The target is the eukaryotic large ribosomal subunit protein uL11: MPPKFDPNEIKTVYLRVVGGEVGATSSLAPKVGPLGLSPKKVGDDIAKATADWKGLKITVKLVIQNRNAQIEVVPSAASLIIKALKEPPRDRKKVKHVKHNGNITFDDILTIARTMRARSMAKKLSGTVKEILGTSQSVGCTIDNCHPQDLIKQIDNGEIEIPEE

The starting design is a 90-residue minibinder: SEEKREELREVLERFLEVLEDFPENAIEAEEMYPRAYVLLTQLGMDDDIEELTEKHTELMDGYDDSEEVDAYDEEDLRELMRAIREILRR

Computed backbone of the complex, before any changes:
Amino acid sequence: MPPKFDPNEIKTVYLRVVGGEVGATSSLAPKVGPLGLSPKKVGDDIAKATADWKGLKITVKLVIQNRNAQIEVVPSAASLIIKALKEPPRDRKKVKHVKHNGNITFDDILTIARTMRARSMAKKLSGTVKEILGTSQSVGCTIDNCHPQDLIKQIDNGEIEIPEE
Amino acid sequence: SEEKREELREVLERFLEVLEDFPENAIEAEEMYPRAYVLLTQLGMDDDIEELTEKHTELMDGYDDSEEVDAYDEEDLRELMRAIREILRR
């Protein structure tokens, strides 16, 4: 009888995980078990692929073919901002709804905006910069000790000039 | 402006659609908030920004604080969606 699965079929799954850590097998199993993947192996592979993101909640993309998974980190604007803040590690079991209380530079914003440019629907880099400033509000940080709304208004008023690229 | 207000409505309606499938499309949900934030800032809708930001931050803090894969607080999600609907009713 011919095999029922297609070894050339590709499936894509996104997961939100803690970087650099092996997640609980019980929480991975429902997501990857039906796809023919070992939760233990996937957990180990995710931990290796996300080592640079230790302790941060990030999204990984699993590209699954022939019962194997290739893992790609998909950084978000928020995760890039939080990494730039360089805050001490937190104990997620004892502290909930932690508000970030730091400051980054406008150069950090520009760097993050350039990193995120391909995923932005904005027509110009200045639009992407304003979106990163918006994410900074949700993260709860300031930029050069300024409030993100004030910087957005200054960009719109021409008081801050953003390069085309 | 009326054009920018219509753009806000379109963004917020898309945001609700994306949130109905949360966390499956959490990447897109994270991208919708800053678009709404920029438009609300440009429209001077400060009270709406404050409410939207509070609810979005609470959902994302809980989603990011969990040690379990894709875990989130359903009440936080409902509160964010409620805040978005309140803006749309105006």
């Amino acid at each position: 009888m011919p095999p029922k699965f297609d070894p050339n079929e590709i499936k894509t799954v996104y997961l939100r995980v803690v970087g650099g850590e092996v997640g609980a097998t019980s929480s991975l199993a429902p997501k990857v078990g039906p796809l023919g993947l070992s939760p233990k192996k996937v957990g180990d592979d995710i931990a290796k692929a996300t080592a640079d993101w230790k302790g941060l909640k990030i999204t990984v993309k699993l590209v699954i073919q022939n019962r194997n998974a290739q893992i790609e980190v998909v950084p978000s604007a928020a995760s890039l901002i939080i990494k730039a803040l360089k805050e001490p590690p937190r104990d997620r079991k004892k502290v909930k709804h932690v508000k970030h209380n730091g400051n980054i530079t406008f150069d950090d914003i520009l760097t993050i905006a350039r990193t995120m440019r391909a995923r932005s629907m904005a027509k110009k880099l200045s639009g992407t910069v304003k979106e990163i400033l918006g994410t900074s509000q949700s993260v709860g940080c300031t930029i050069d000790n300024c409030h993100p709304q004030d910087l957005i208004k200054q960009i719109d008023n021409g008081e801050i000039e953003i390069p085309e690229e | 402006s009326e054009e920018k207000r219509e753009e806000l409505r379109e963004v917020l309606e898309r945001f609700l659609e994306v949130l109905e499938d949360f966390p499956e499309n959490a990447i897109e949900a994270e991208e919708m908030y800053p678009r709404a934030y920029v438009l609300l800032t440009q429209l001077g809708m400060d009270d709406d920004i404050e409410e939207l930001t509070e609810k979005h931050t609470e959902l994302m803090d809980g989603y990011d604080d969990s040690e379990e894969v894709d875990a989130y607080d359903e009440e936080d999600l409902r509160e964010l969606m409620r805040a978005i609907r309140e803006i749309l009713r105006r």

The binder's second helix lies against a helical face of the target that includes Glu131, Gly134, Ser138, Ile152 and Asp156. Its third helix and the acidic loop that follows meet a basic region formed by target Arg16, Lys31, Lys57 and the loop around Arg90. All structures and effects on binding described here are a model's predictions, presumably reasonable but never measured.

## Candidate 1

In the event of Ile27Val + Tyr37Gly, affinity for the target is predicted to fall sharply. In the second helix, Tyr37 rests on target Gly134, Gln137, Gln149 and Ile152 and hydrogen-bonds to Gln137; glycine keeps none of this. Val27 retains target Tyr14 and Thr59 but loses Val74. The missing ring seems the greater cost, although the replacements are not tested separately.

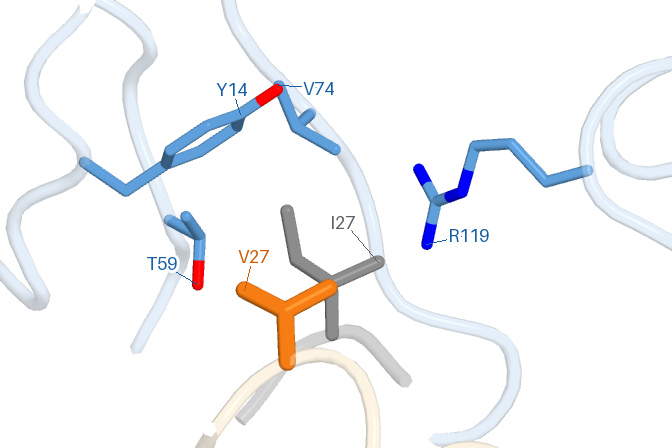
Ile27Val beside target Tyr14, Thr59 and Val74, with the old side chain gray, the new one orange and target residues blue. These views use one predicted model apiece and draw its polar contacts as dashes; the text counts only contacts that most of the models share.

## Candidate 2

The Tyr37Glu + Gln42Met + Ile49Phe + Glu67Ala variant is expected to bind far less strongly. No reliable pose emerges, so its contacts are unknown. It puts a charge in place of a well-packed ring and removes the side chains that meet target Asp156 and Lys93, any of which could matter. The starting design remains the incumbent, the best so far.

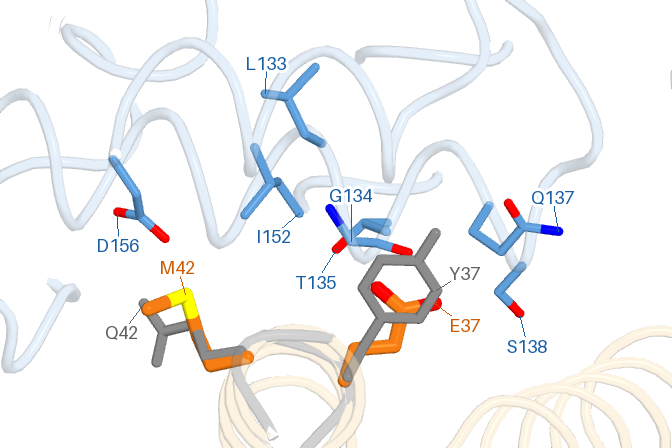
Tyr37Glu + Gln42Met laid onto the earlier pose, near target Gln137, Ile152 and Asp156.

## Candidate 3

If the binder undergoes Tyr37Phe + Glu68Asp, its complex is predicted to form more readily. Phe37 covers the same target residues as tyrosine, suggesting that the hydroxyl is dispensable. In the binder's loop, Glu68 only grazes the target, whereas Asp68 hydrogen-bonds to target Ser26 and, through its backbone, Ser27. The pose shifts, and neither replacement can take sole credit. Both are carried forward.

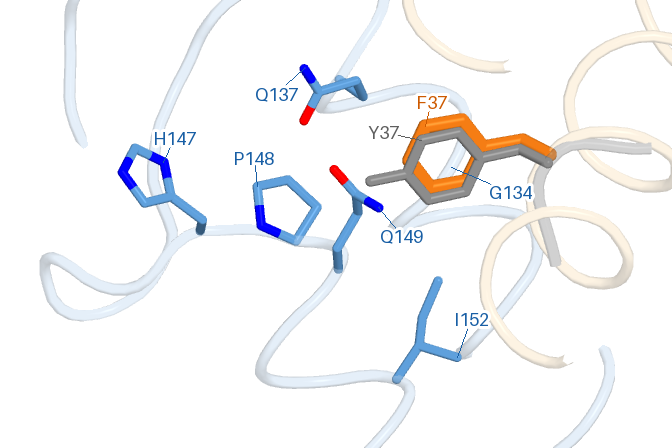
Tyr37Phe among target Gly134, Gln137, Gln149 and Ile152.

## Candidate 4

When Ser66Ala is introduced into the incumbent, modelled binding holds steady. This loop residue keeps its backbone hydrogen bond to target Ala24, which needs no hydroxyl. Alanine adds packing against target Val17 and Leu28, perhaps offset by the loss of binder Asp64's salt bridge to target Arg92. Serine stays.

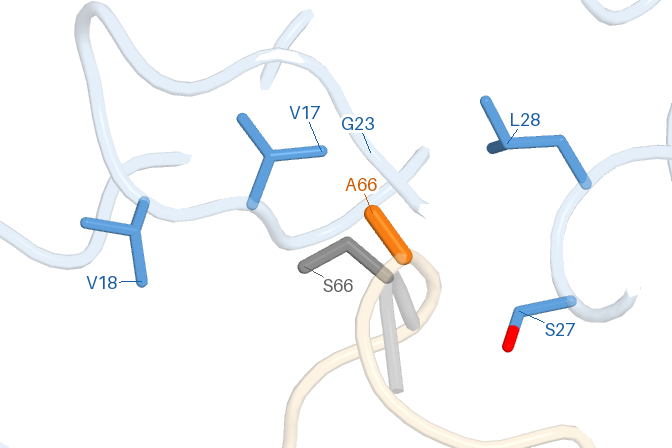
Ser66Ala near target Val17, Ser27 and Leu28.

## Candidate 5

The model suggests that Ser66Ala + Asp70Asn hinders recognition of the target. The pose shifts, Ala66's backbone bonds to target Lys57 instead of Ala24, and binder Glu30 loses its salt bridge to target Arg16. Since Ser66Ala alone is neutral, suspicion falls on removing the loop's charge at 70. Local contacts explain little: Asp70 has no stable partner in the incumbent, and Asn70 merely brushes target Arg16.

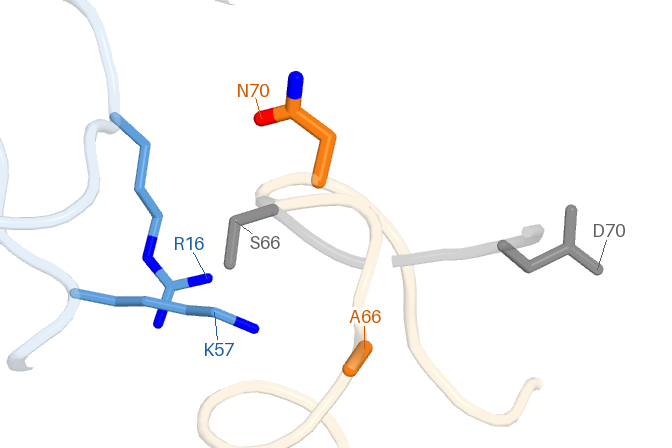
Ser66Ala + Asp70Asn near target Arg16 and Lys57, with the old binder laid onto the new pose.

## Candidate 6

With Ile27Glu + Pro34Gly + Asp65Tyr + Glu86Ser, affinity is expected to decrease. Glu27 gives up packing on target Tyr14 and pairs with target Arg16, which binder Glu30 releases. Gly34 loses proline's fit against target Glu131. In the shifted pose, Tyr65 lies on target Arg90 and Val98, without aspartate's salt bridge to target Lys31. Position 86 makes no lasting contact. The new interactions apparently fail to repay those lost.

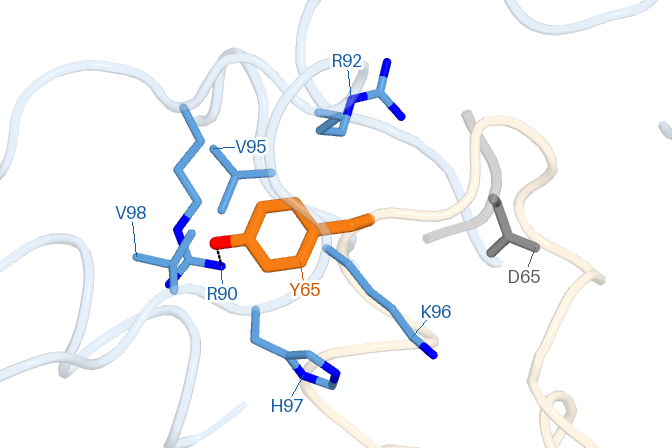
Asp65Tyr near target Arg90 and Val98, with the old binder laid onto the new pose.

## Candidate 7

The Gln42Asp variant is predicted to bind less strongly. Gln42, on the second helix, hydrogen-bonds to target Asp156. Aspartate cannot donate that bond and brings one negative charge close to another. Repulsion plausibly explains the shifted pose, in which binder Val38 and Thr41 leave target Ile152.

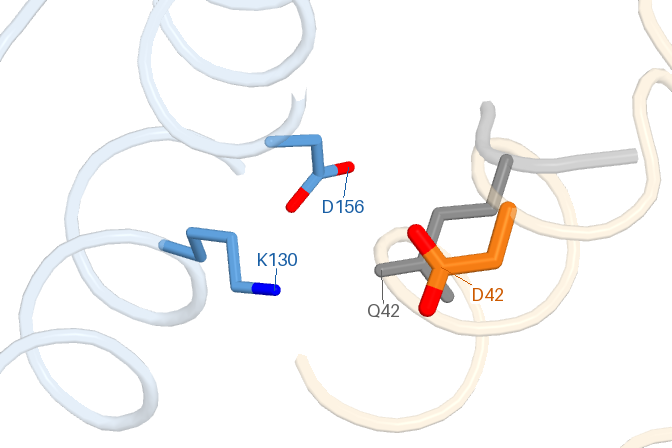
Gln42Asp beside target Lys130 and Asp156.

## Candidate 8

If the binder undergoes Asp68Thr, its complex is expected to form about as readily. Threonine packs against target Ser27 in place of the hydrogen bonds to Ser26 and Ser27, while the backbone of binder Glu67 gains a bond to target Ala24. The loop seems able to compensate, and Asp68 is retained.

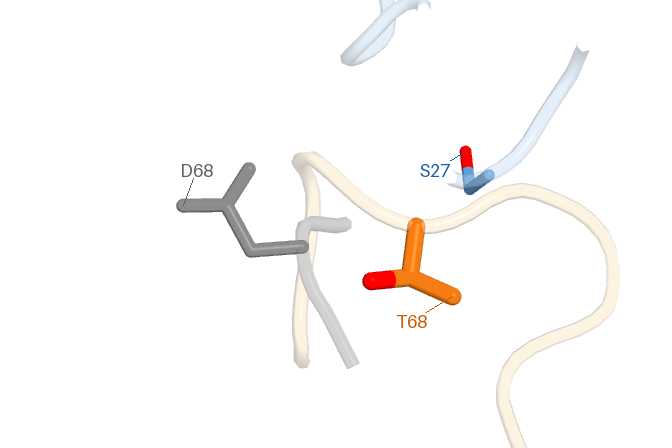
Asp68Thr beside target Ser27, with the old binder laid onto the new pose.

## Candidate 9

When Pro34Gly + Gln42Arg + Gly62Asn + Asp64Glu enters the incumbent, predicted binding declines steeply. Arg42 pairs with target Asp156 but also approaches the like charge of target Lys130. Gly34 loses packing on target Glu131, Asn62 only skims target His97, and Glu64 exchanges a salt bridge to target Arg92 for a backbone bond to target Lys57. The pose shifts, and blame cannot be apportioned.

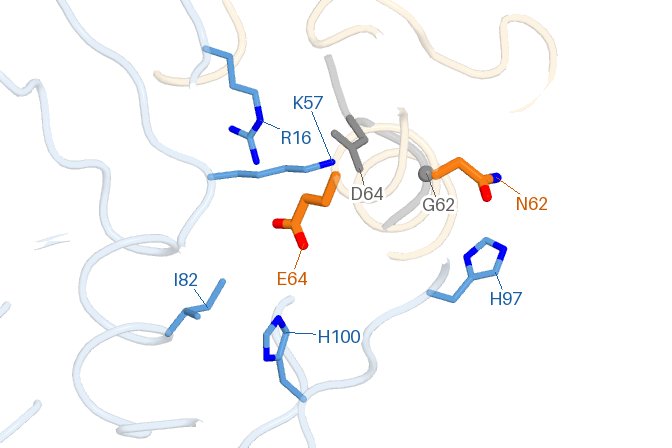
Gly62Asn + Asp64Glu near target Lys57 and His97, with the old binder laid onto the new pose.

## Candidate 10

The model suggests that Phe15Tyr + Glu50Lys + Asp61Asn + Tyr63Ile enhances recognition. Positions 15 and 50 make no sustained contact before or after. In the third helix, Asn61 loses a backbone bond to target Lys57, while Ile63 keeps its own but loses one to target Arg16. Binder Asp64 gains a backbone bond to target Arg92, and binder Ile27 regains target Val74. These exchanges point to no single cause. All four replacements join the incumbent.

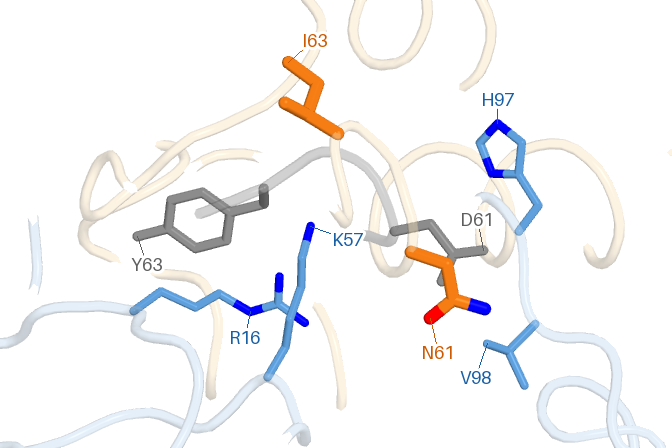
Asp61Asn + Tyr63Ile near target Arg16, Lys57 and His97.

## Candidate 11

In the event of Val18Leu, affinity is predicted to increase. Neither side chain at this first-helix position engages the target, and small changes elsewhere, such as binder Asp65 settling against target His97, do not clearly explain the gain. The larger leucine may improve the binder's internal packing. It is carried forward.

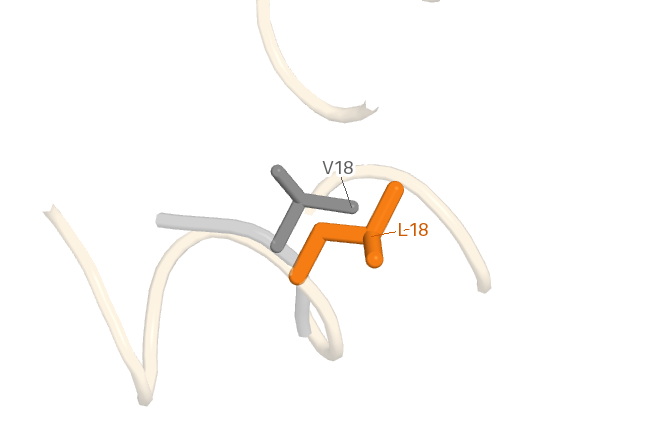
Val18Leu, with no target residue close enough to draw.

## Candidate 12

The Asp65Glu variant is expected to bind about as strongly. At the end of the third helix, glutamate preserves packing on target Lys96 and His97 and a hydrogen bond to the histidine. It loses the salt bridge to target Arg90 and the bonds involving backbone. The surviving contacts apparently suffice, but the incumbent keeps Asp65.

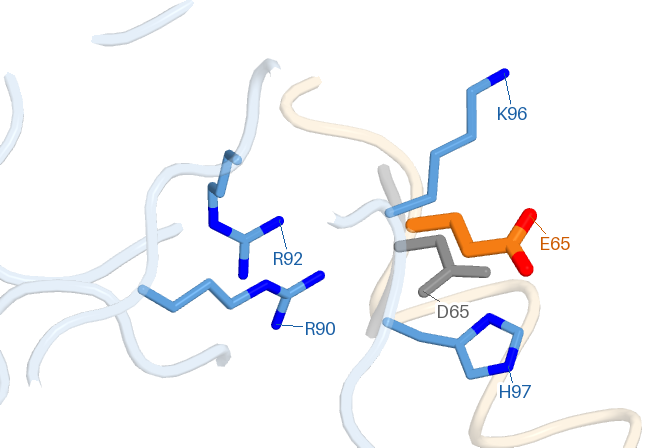
Asp65Glu among target Arg90, Lys96 and His97.

## Candidate 13

If the binder undergoes Glu31Arg + Pro34Glu + Arg35Tyr + Asp64Glu, its complex is predicted to form far less readily. Salt bridges disappear between binder position 31 and target Arg119, position 35 and target Glu131, and position 64 and target Arg90 and Arg92. Glu34 also places an acid beside target Glu131. Each new residue makes hydrogen bonds, but together these seem a poor substitute for matched charges.

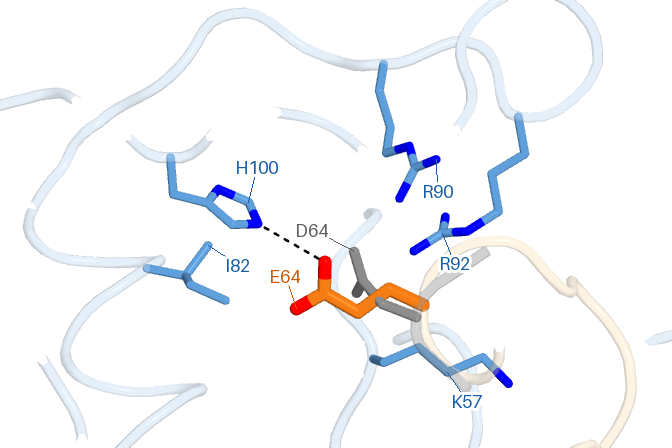
Asp64Glu near target Arg90, Arg92 and His100.

## Candidate 14

When Tyr33Leu is introduced, computed binding declines sharply. Tyr33, on the second helix, lies against target Ser138, which leucine scarcely reaches. Binder Pro34 also loses target Gly134, and binder Phe37 slips from target Gln149 and Ile152 toward Ser138. The broad aromatic ring probably helps seat this whole stretch of helix.

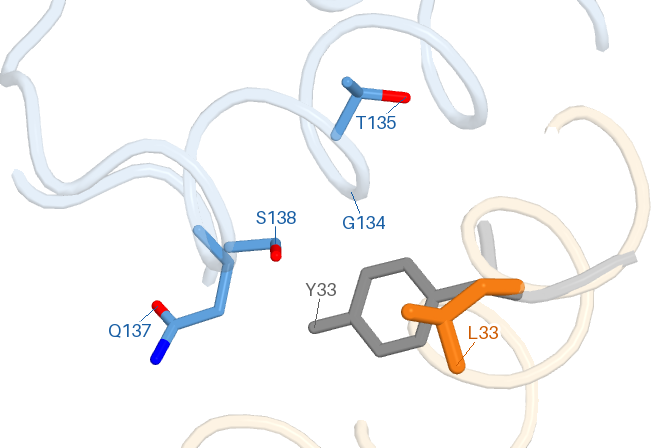
Tyr33Leu beside target Gly134, Gln137 and Ser138.

## Candidate 15

The model suggests that Asp68Glu hinders recognition. Both acids rest on target Ser27, so the local contact offers no explanation. Elsewhere, binder Asn61, Ile63 and Asp64 lose interactions with target His97, Arg16 and Arg90, respectively. Given the earlier tolerance of threonine, a short side chain may matter more than charge at this loop position.

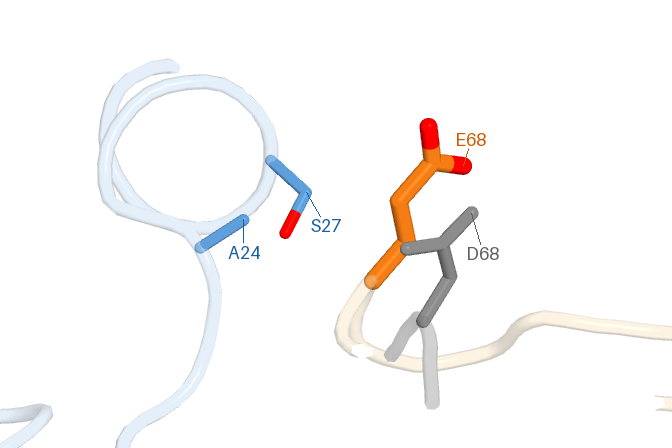
Asp68Glu near target Ala24 and Ser27.

## Candidate 16

With Glu30Pro, affinity is expected to drop greatly. The salt bridge to target Arg16 vanishes, and proline finds no partner. Binder Asp64 takes up that arginine, abandoning its bridges to target Arg90 and Arg92. Proline, lacking a backbone amide hydrogen, may also disturb the second helix.

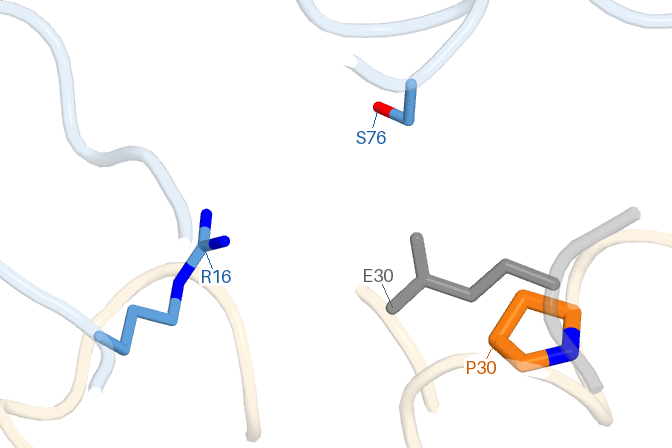
Glu30Pro near target Arg16 and Ser76.

## Candidate 17

The Val38Tyr + Gln42Asn + Ile63Arg + Ser66Arg variant is predicted to bind much less strongly. Tyr38 adds a hydrogen bond to target Lys130 and packing on target Ile152, but the shorter Asn42 hardly reaches target Asp156. Positions 63 and 66 both lose backbone bonds to target Lys57. Their arginines plausibly suit this basic region poorly, although no replacement is isolated.

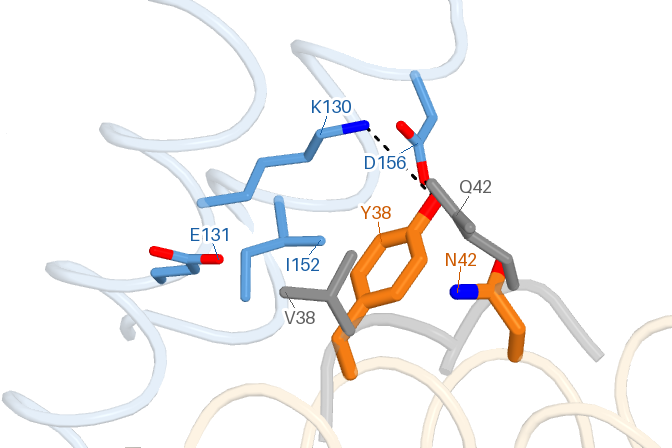
Val38Tyr + Gln42Asn beside target Lys130, Ile152 and Asp156.

## Candidate 18

If the binder undergoes Thr57Ser + Asp65Tyr, its complex is expected to form far less readily. Ser57, on the third helix, preserves threonine's hydrogen bonds to target Ser138. Tyr65, however, leaves target Arg90, Lys96 and His97 for the strand residues Arg16, Val17, Val18 and Lys57, and binder Asp64 loses its bridge to target Arg90. The bulky, uncharged tyrosine is the likelier cause, though it is never tested alone.

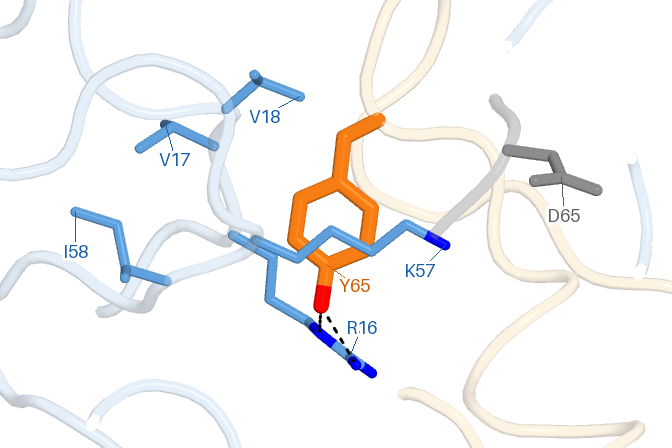
Asp65Tyr near target Arg16, Val17, Val18 and Lys57, with the old binder laid onto the new pose.

## The resulting design

Candidate 11 is the overall best, with a confidently modelled interface and predicted binding far better than at the start. It carries Phe15Tyr + Val18Leu + Tyr37Phe + Glu50Lys + Asp61Asn + Tyr63Ile + Glu68Asp.

Its sequence is: SEEKREELREVLERYLELLEDFPENAIEAEEMYPRAFVLLTQLGMDDDIKELTEKHTELMNGIDDSEDVDAYDEEDLRELMRAIREILRR

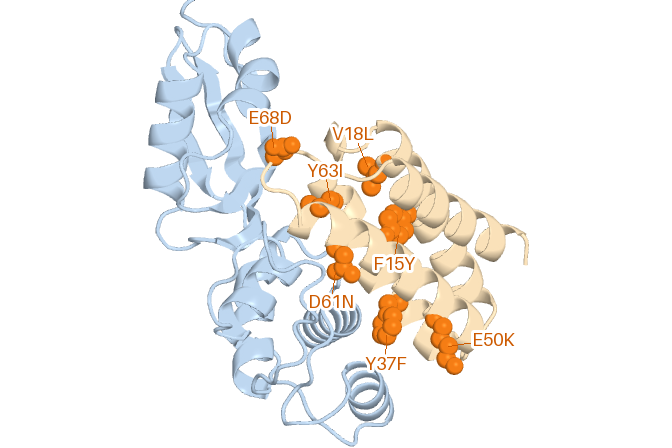
The final complex, with the target pale blue, the binder pale orange and side chains that differ from the start as orange spheres.

## What the target wants

The predictions favor a second helix seated by aromatic side chains: binder Tyr33 against target Ser138, and Phe37 across target Gly134, Gln137, Gln149 and Ile152, with binder Pro34 packed alongside. Complementary charges flank this patch, with acids at binder positions 30 and 31 for target Arg16 and Arg119, and arginine at 35 for target Glu131. At 42, neutral glutamine reaches target Asp156 without opposing nearby Lys130.

In the binder's third helix and loop, the favored design has hydrogen bonds from Thr57 to target Ser138 and from the backbone at 63 and 66 to target Lys57. Aspartate at 64 and either acid at 65 suit the target's Arg90 loop, binder Asp70 pairs with target Lys31, and a short residue at 68 fits against target Ser27. Away from the interface, leucine is preferred to valine at 18.

The predictions disfavor leucine at binder position 33, proline at 30, aspartate at 42 and glutamate at 68. With less certainty, because the replacements come in groups, they also argue against removing the ring at 37, replacing Pro34, putting tyrosine at 65, neutralizing Asp70 or presenting arginines to the target's basic surface.